Student: An isoleucine on a target strand sits between the binder's first helix and first strand. What are the proteins?

Tutor: The target is Aspergillus phosphoribosylglycinamide formyltransferase 1. Every structure and outcome here is computed, and none comes from an experiment.

Student: The target sequence is: MDAPIRLTVLISGNGSNLQTVIDQTAAGELSVNIVRVLSNRKDAFGLERARRADIPIHYHNLVRYKKQHPATPEGIQAAREEYDAELARLVLADSPEMVACLGFMHVLSPRFLEPLERAKVKIINLHPALPGAFNGAVCSLSSPCCILPDYVY

The starting binder is: MKFLLFFLDILLQLLSSVSDSLVVNLRPFKRRGRDAVEINIFAPDDPAAEEILESILKELGKYRLNARAKINSKGGRVHISILAEKKR

In silico complex, binder last:
Amino acid sequence: MDAPIRLTVLISGNGSNLQTVIDQTAAGELSVNIVRVLSNRKDAFGLERARRADIPIHYHNLVRYKKQHPATPEGIQAAREEYDAELARLVLADSPEMVACLGFMHVLSPRFLEPLERAKVKIINLHPALPGAFNGAVCSLSSPCCILPDYVY
Amino acid sequence: MKFLLFFLDILLQLLSSVSDSLVVNLRPFKRRGRDAVEINIFAPDDPAAEEILESILKELGKYRLNARAKINSKGGRVHISILAEKKR
């Protein structure tokens, strides 16, 4: 039997999809090992779901980065890039095979995506269930417009 | 949602055998009242992309799903778009 897939999960909120993954893993229906759940929001209930399942958690605080930069578009962008770079380091420290964004509402930049690409880590992003048609939008890892779990990504 | 978890399970297993980094976006929606999902895969390599697409379509063919796909290549990178929906 192959070892379960080492999976890191990123969330922003309630974590109902995370809970489903936890439940299906415990039932033997999904062969993953959730090695950590990270949130960009301190109050995300999904962190409590992970804690109850004895999964390591981490809150990655964007506010701290914003306070270290001017409140200008350039300063906000610099804060976001520093935040993403550290998020990549945090994720990669657990040696995951895959990262699943399950209701993660923060738009990820190349500062996150490029380190994961170099480490050969796959990313699966699950959009919220929204009405819509197949739009045929074209995106790539090398294009800034494709670096977002929030509907452009 | 059981429909979406089904795709997540398939992707987790199929992608675990792929050596390169990939980004996959899963977008669930309803089409004329039926569960559907849009799957977008961004891959760095044309030959691997065709193998990934064929593997996904083969796996989906075991179930009651209608699926159609496009492959678009540009600059040595590949975008696979799959629309899958439940029959009936």

So that isoleucine is I124. What about the binder variant L5F/V24T/E38V/R77H?

Tutor: Binder L5 touches target T20 and Q24, V24 touches I124, E38 touches F134, and R77 forms a salt bridge with E117. The variant brings a predicted loss. F5 and T24 keep those contacts and V38 meets target L141, but the bridges to E117 and K120 disappear, a plausible cause.

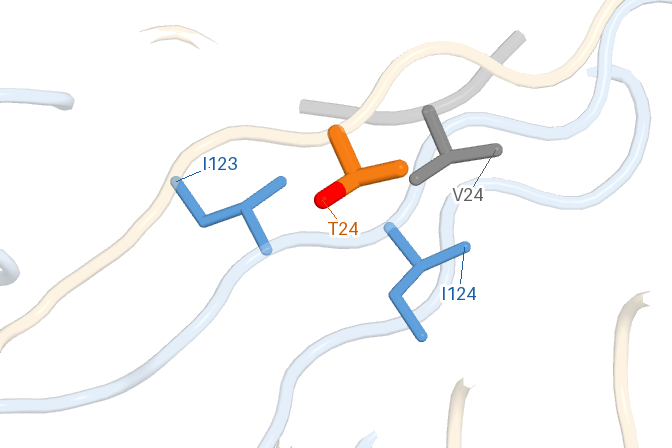
V24T beside target I123 and I124, with the old side chain gray, the new orange and the target blue. Only one of the repeated predictions is pictured each time, with dashes for its possible hydrogen bonds; the discussion ignores those that don't recur across predictions.

Student: And V24T/P28A/K70R/R77Q?

Tutor: Besides the V24 and R77 contacts, P28 rests on target L126 and A129; K70 has no steady partner. The predicted loss is large. Although R70 reaches target F134, T24 leaves I124, A28 makes little contact and both bridges break, suggesting accumulated damage.

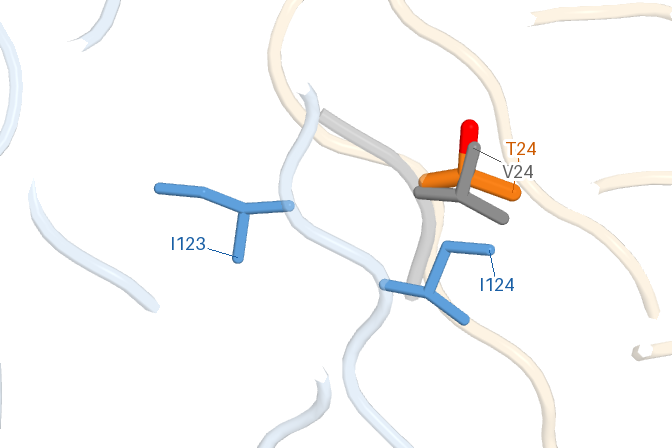
V24T with target I123 and I124.

Student: What about L5M/D20E/V23I?

Tutor: Binder L5 lies against target T20 and Q24, D20 pairs with K120, and V23 touches I123. This is predicted to improve binding and becomes the parent sequence. M5 settles on target N17 and T20, E20 keeps the bridge, and I23 adds L113. Longer side chains may fit better, though none is tested alone.

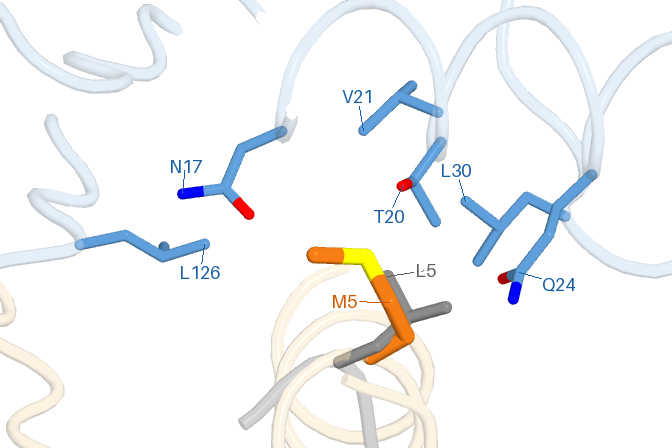
L5M near target N17, T20 and Q24.

Student: How does Q13I/P28L/N40T/F42L fare?

Tutor: Q13 grazes target I5 and S31, and P28 grazes H127; the others lack steady partners. A large predicted loss follows. L28 reaches target L126, but the binder shifts, losing its K120 bridge and the contact between L12 and I124, which probably matters more.

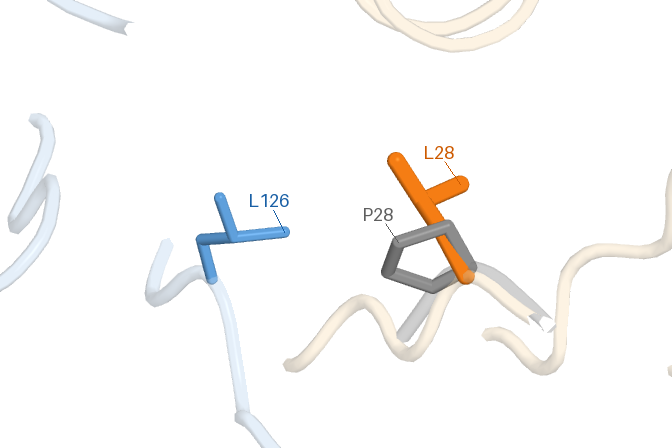
P28L beside target L126, with the old binder laid onto the new pose.

Student: And D9F/H79V?

Tutor: D9 sits against target L30, while H79 has no stable contact. This pair gives a predicted gain and is carried forward. F9 covers target T20, V21, Q24 and L30, and V79 meets L141. A ring likely suits that partly greasy patch better than a carboxylate, though either substitution could contribute.

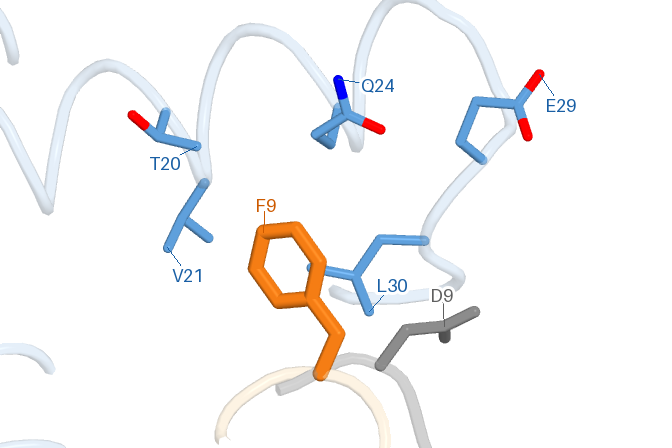
D9F among target T20, V21, Q24 and L30.

Student: What happens with S21Q/V24Y/L26Y?

Tutor: S21 touches target E117 and K120. V24 and L26 hydrogen-bond to the target strand's backbone and contact I124, with L26 also on L126. Binding is predicted to suffer greatly, and no reliable pose emerges. The tyrosines may crowd the paired strands.

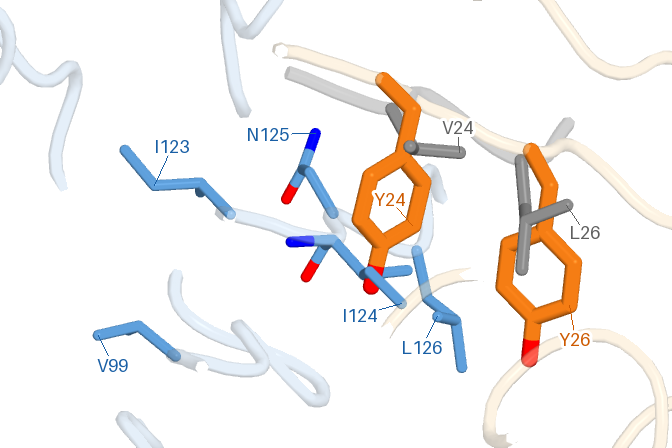
V24Y/L26Y near target I124 and L126, laid onto the parent's pose.

Student: And S19D/P44R/E54S/R77Y?

Tutor: S19 brushes target K120, and R77 now only brushes I147; the others have no steady contact. The result is a predicted gain, making this the parent sequence. D19 bridges to target K120 and R44 to E117, while S54 and Y77 find no partner. Complementary charges are the likeliest explanation.

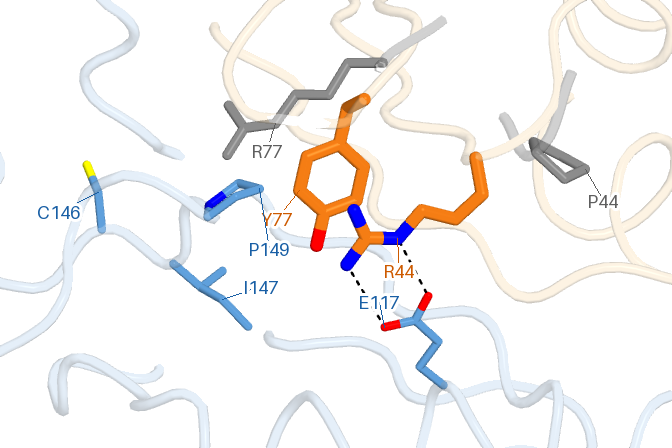
P44R/R77Y with target E117 and I147.

Student: What of F9E/L12Y/Y77T?

Tutor: F9 covers target V21, Q24 and L30, L12 contacts M98 and I124, and Y77 is unengaged. These are predicted to impair binding severely. E9 retains only L30, while Y12 spreads onto target L7, L30 and V32 as the binder shifts. Added bulk apparently cannot offset charge on a nonpolar patch, or itself displaces the helix.

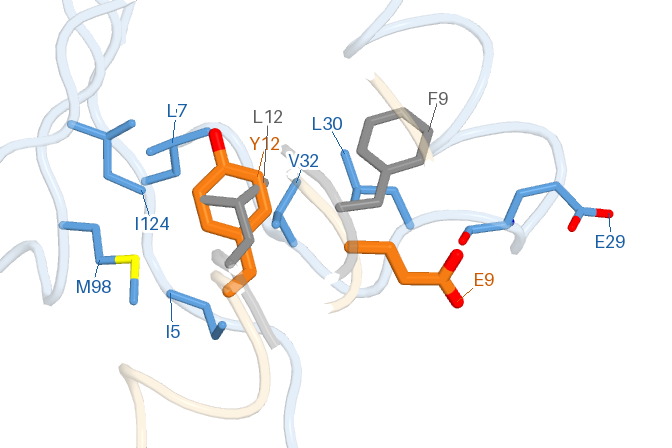
F9E/L12Y near target L30, M98 and I124.

Student: And L12N/L15Y/V18A/K74Y?

Tutor: L12 rests on target M98 and I124, L15 skims M98 and K122, V18 makes a backbone hydrogen bond with K122, and K74 is free. There is a large predicted loss, without a dependable pose. Polar asparagine in a hydrophobic spot is one suspect.

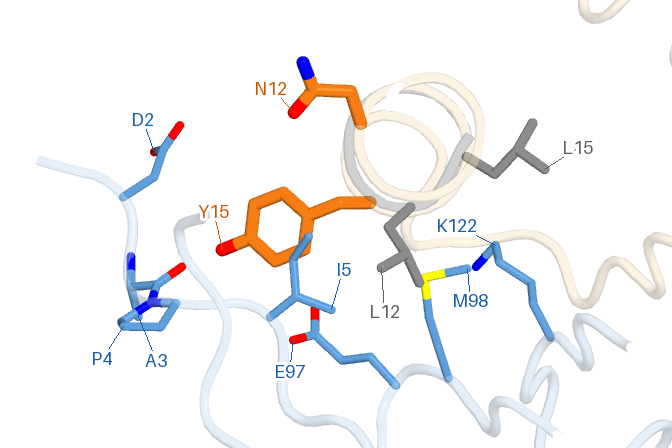
L12N/L15Y near target M98 and K122, laid onto the parent's pose.

Student: How about L11W/L12A/R27W/R44N?

Tutor: L11 skims the target residues that L12 covers, R27 grazes G136 and V138, and R44 bridges to E117. Predicted binding falls sharply. W11 reaches target I124 and W27 reaches H127, but A12 scarcely touches anything and N44 loses the bridge. The tryptophans seemingly cannot compensate.

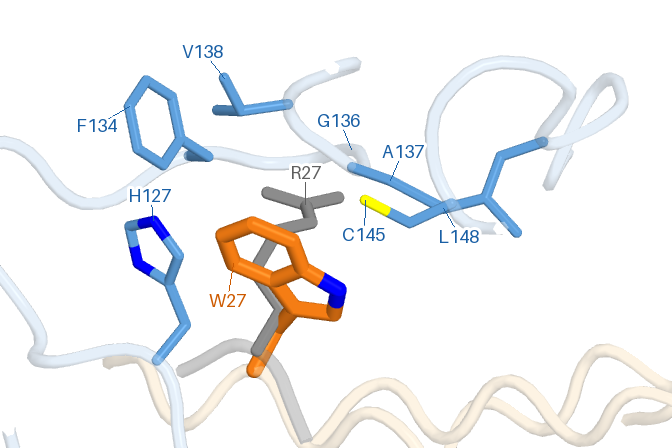
R27W near target H127, G136 and V138.

Student: And M5Q/L12A/Y77F?

Tutor: M5 touches target N17 and T20, L12 touches M98 and I124, and Y77 has no partner. The predicted loss is again large. Q5 loses N17 and A12 loses I124, suggesting alanine is too short here.

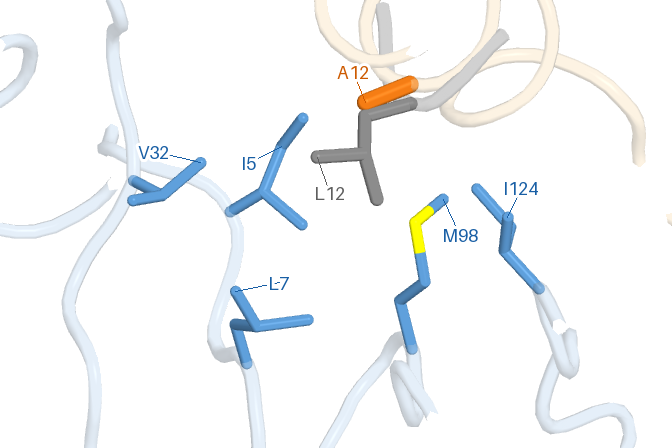
L12A near target M98 and I124.

Student: What does V24I/L26Y/F42Y do?

Tutor: V24 and L26 pair with the target strand and contact I124; F42 is unengaged. The variant is predicted to impair binding heavily. Strand pairing survives, but binder K2, L8 and F9 lose target N17, L126 and V21 respectively. Larger strand residues may push the helix aside.

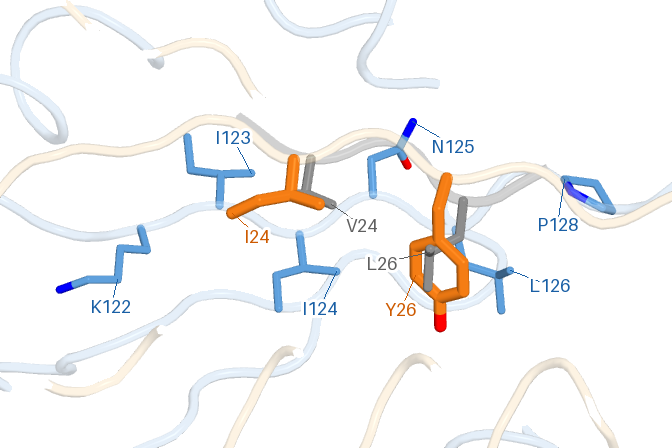
V24I/L26Y beside target I124, N125 and L126.

Student: And R27Q/S81N?

Tutor: R27 lightly touches target G136 and V138, and S81 has no steady contact. Predicted binding is essentially unchanged, so the parent sequence stays. Q27 meets target H127, apparently to little effect.

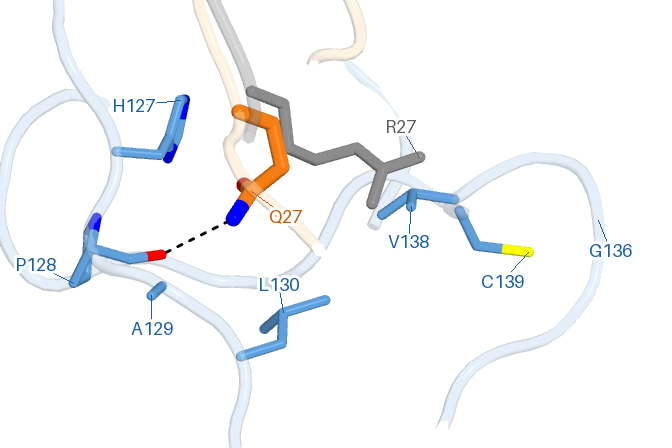
R27Q near target H127, G136 and V138.

Student: What about Q13R/F42Y?

Tutor: Q13 skims target I5, E29, L30 and S31; F42 has no partner. The prediction is about level, and neither is kept. R13 only grazes I5 and Y42 stays free, so both seem peripheral. That points toward the strand substitutions in V24I/L26Y/F42Y.

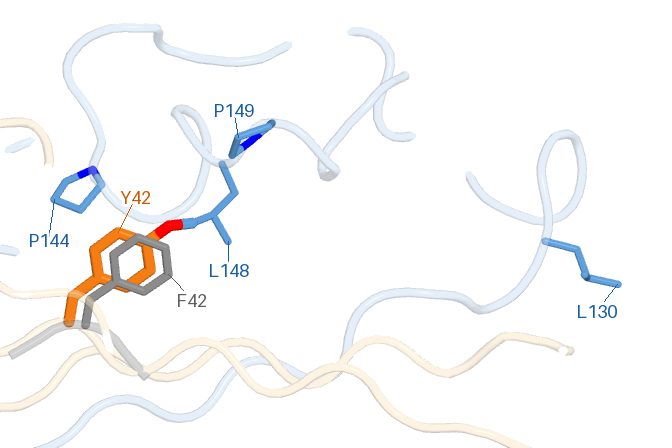
F42Y near target L130, P144, L148 and P149.

Student: And L4K/E20D/L22R/R44F?

Tutor: L4 touches target L126, E20 grazes K120 and K122, L22 lies against K122, and R44 pairs with E117. A predicted loss results. K4 and D20 keep their contacts, but R22 leaves K122, perhaps through charge repulsion, and the E117 and K120 bridges vanish.

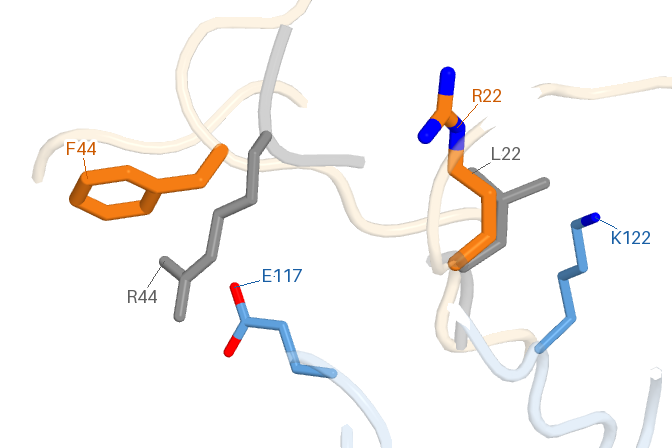
L22R/R44F with target E117 and K122.

Student: How does L15V/S16Y/E20Y turn out?

Tutor: L15 skims target M98 and K122, binder S16 touches I5, and E20 grazes K120 and K122. It gives a large predicted loss. V15 sits closer and Y16 hydrogen-bonds to target E97, yet D19's bridge and the helix contacts with N17 and V21 go. The contacts only partly explain a drop this large.

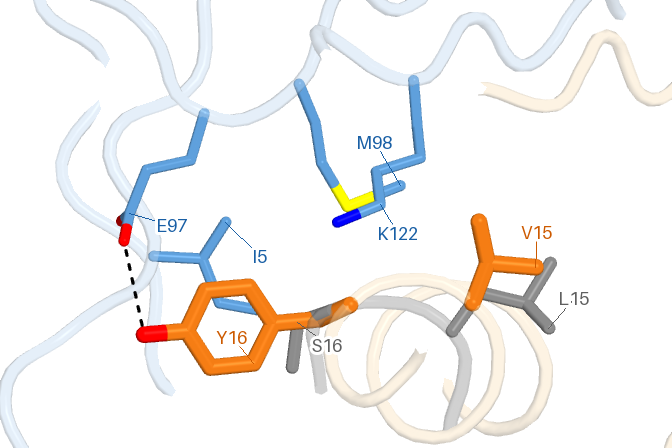
L15V/S16Y near target I5, E97, M98 and K122.

Student: Which design is best overall?

Tutor: The one combining L5M/D20E/V23I, D9F/H79V and S19D/P44R/E54S/R77Y, with far better predicted binding than the start and a confidently modelled interface: MKFLMFFLFILLQLLSSVDESLIVNLRPFKRRGRDAVEINIFARDDPAAEEILSSILKELGKYRLNARAKINSKGGYVVISILAEKKR

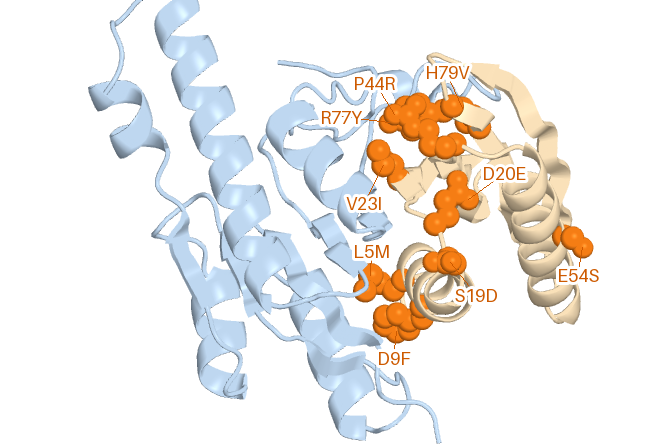
The final complex, with the target pale blue, the binder pale orange and substituted side chains as orange spheres.

Student: What does this target want from a binder?

Tutor: The predictions favor a strand whose L22, V24 and L26 pair with target I123, N125 and H127, using modest aliphatic side chains. Alongside, they favor a hydrophobic helix face: L4 and L8 on target L126, M5 by N17 and T20, F9 over V21 and L30, and L12 on M98 and I124. At the rim, they favor an acid at binder 19 for target K120 and arginine at 44 for E117.

They disfavor replacing L12, putting charge at 9, tyrosine at 26, and losing the salt bridges. Because substitutions come in groups, each preference remains an inference.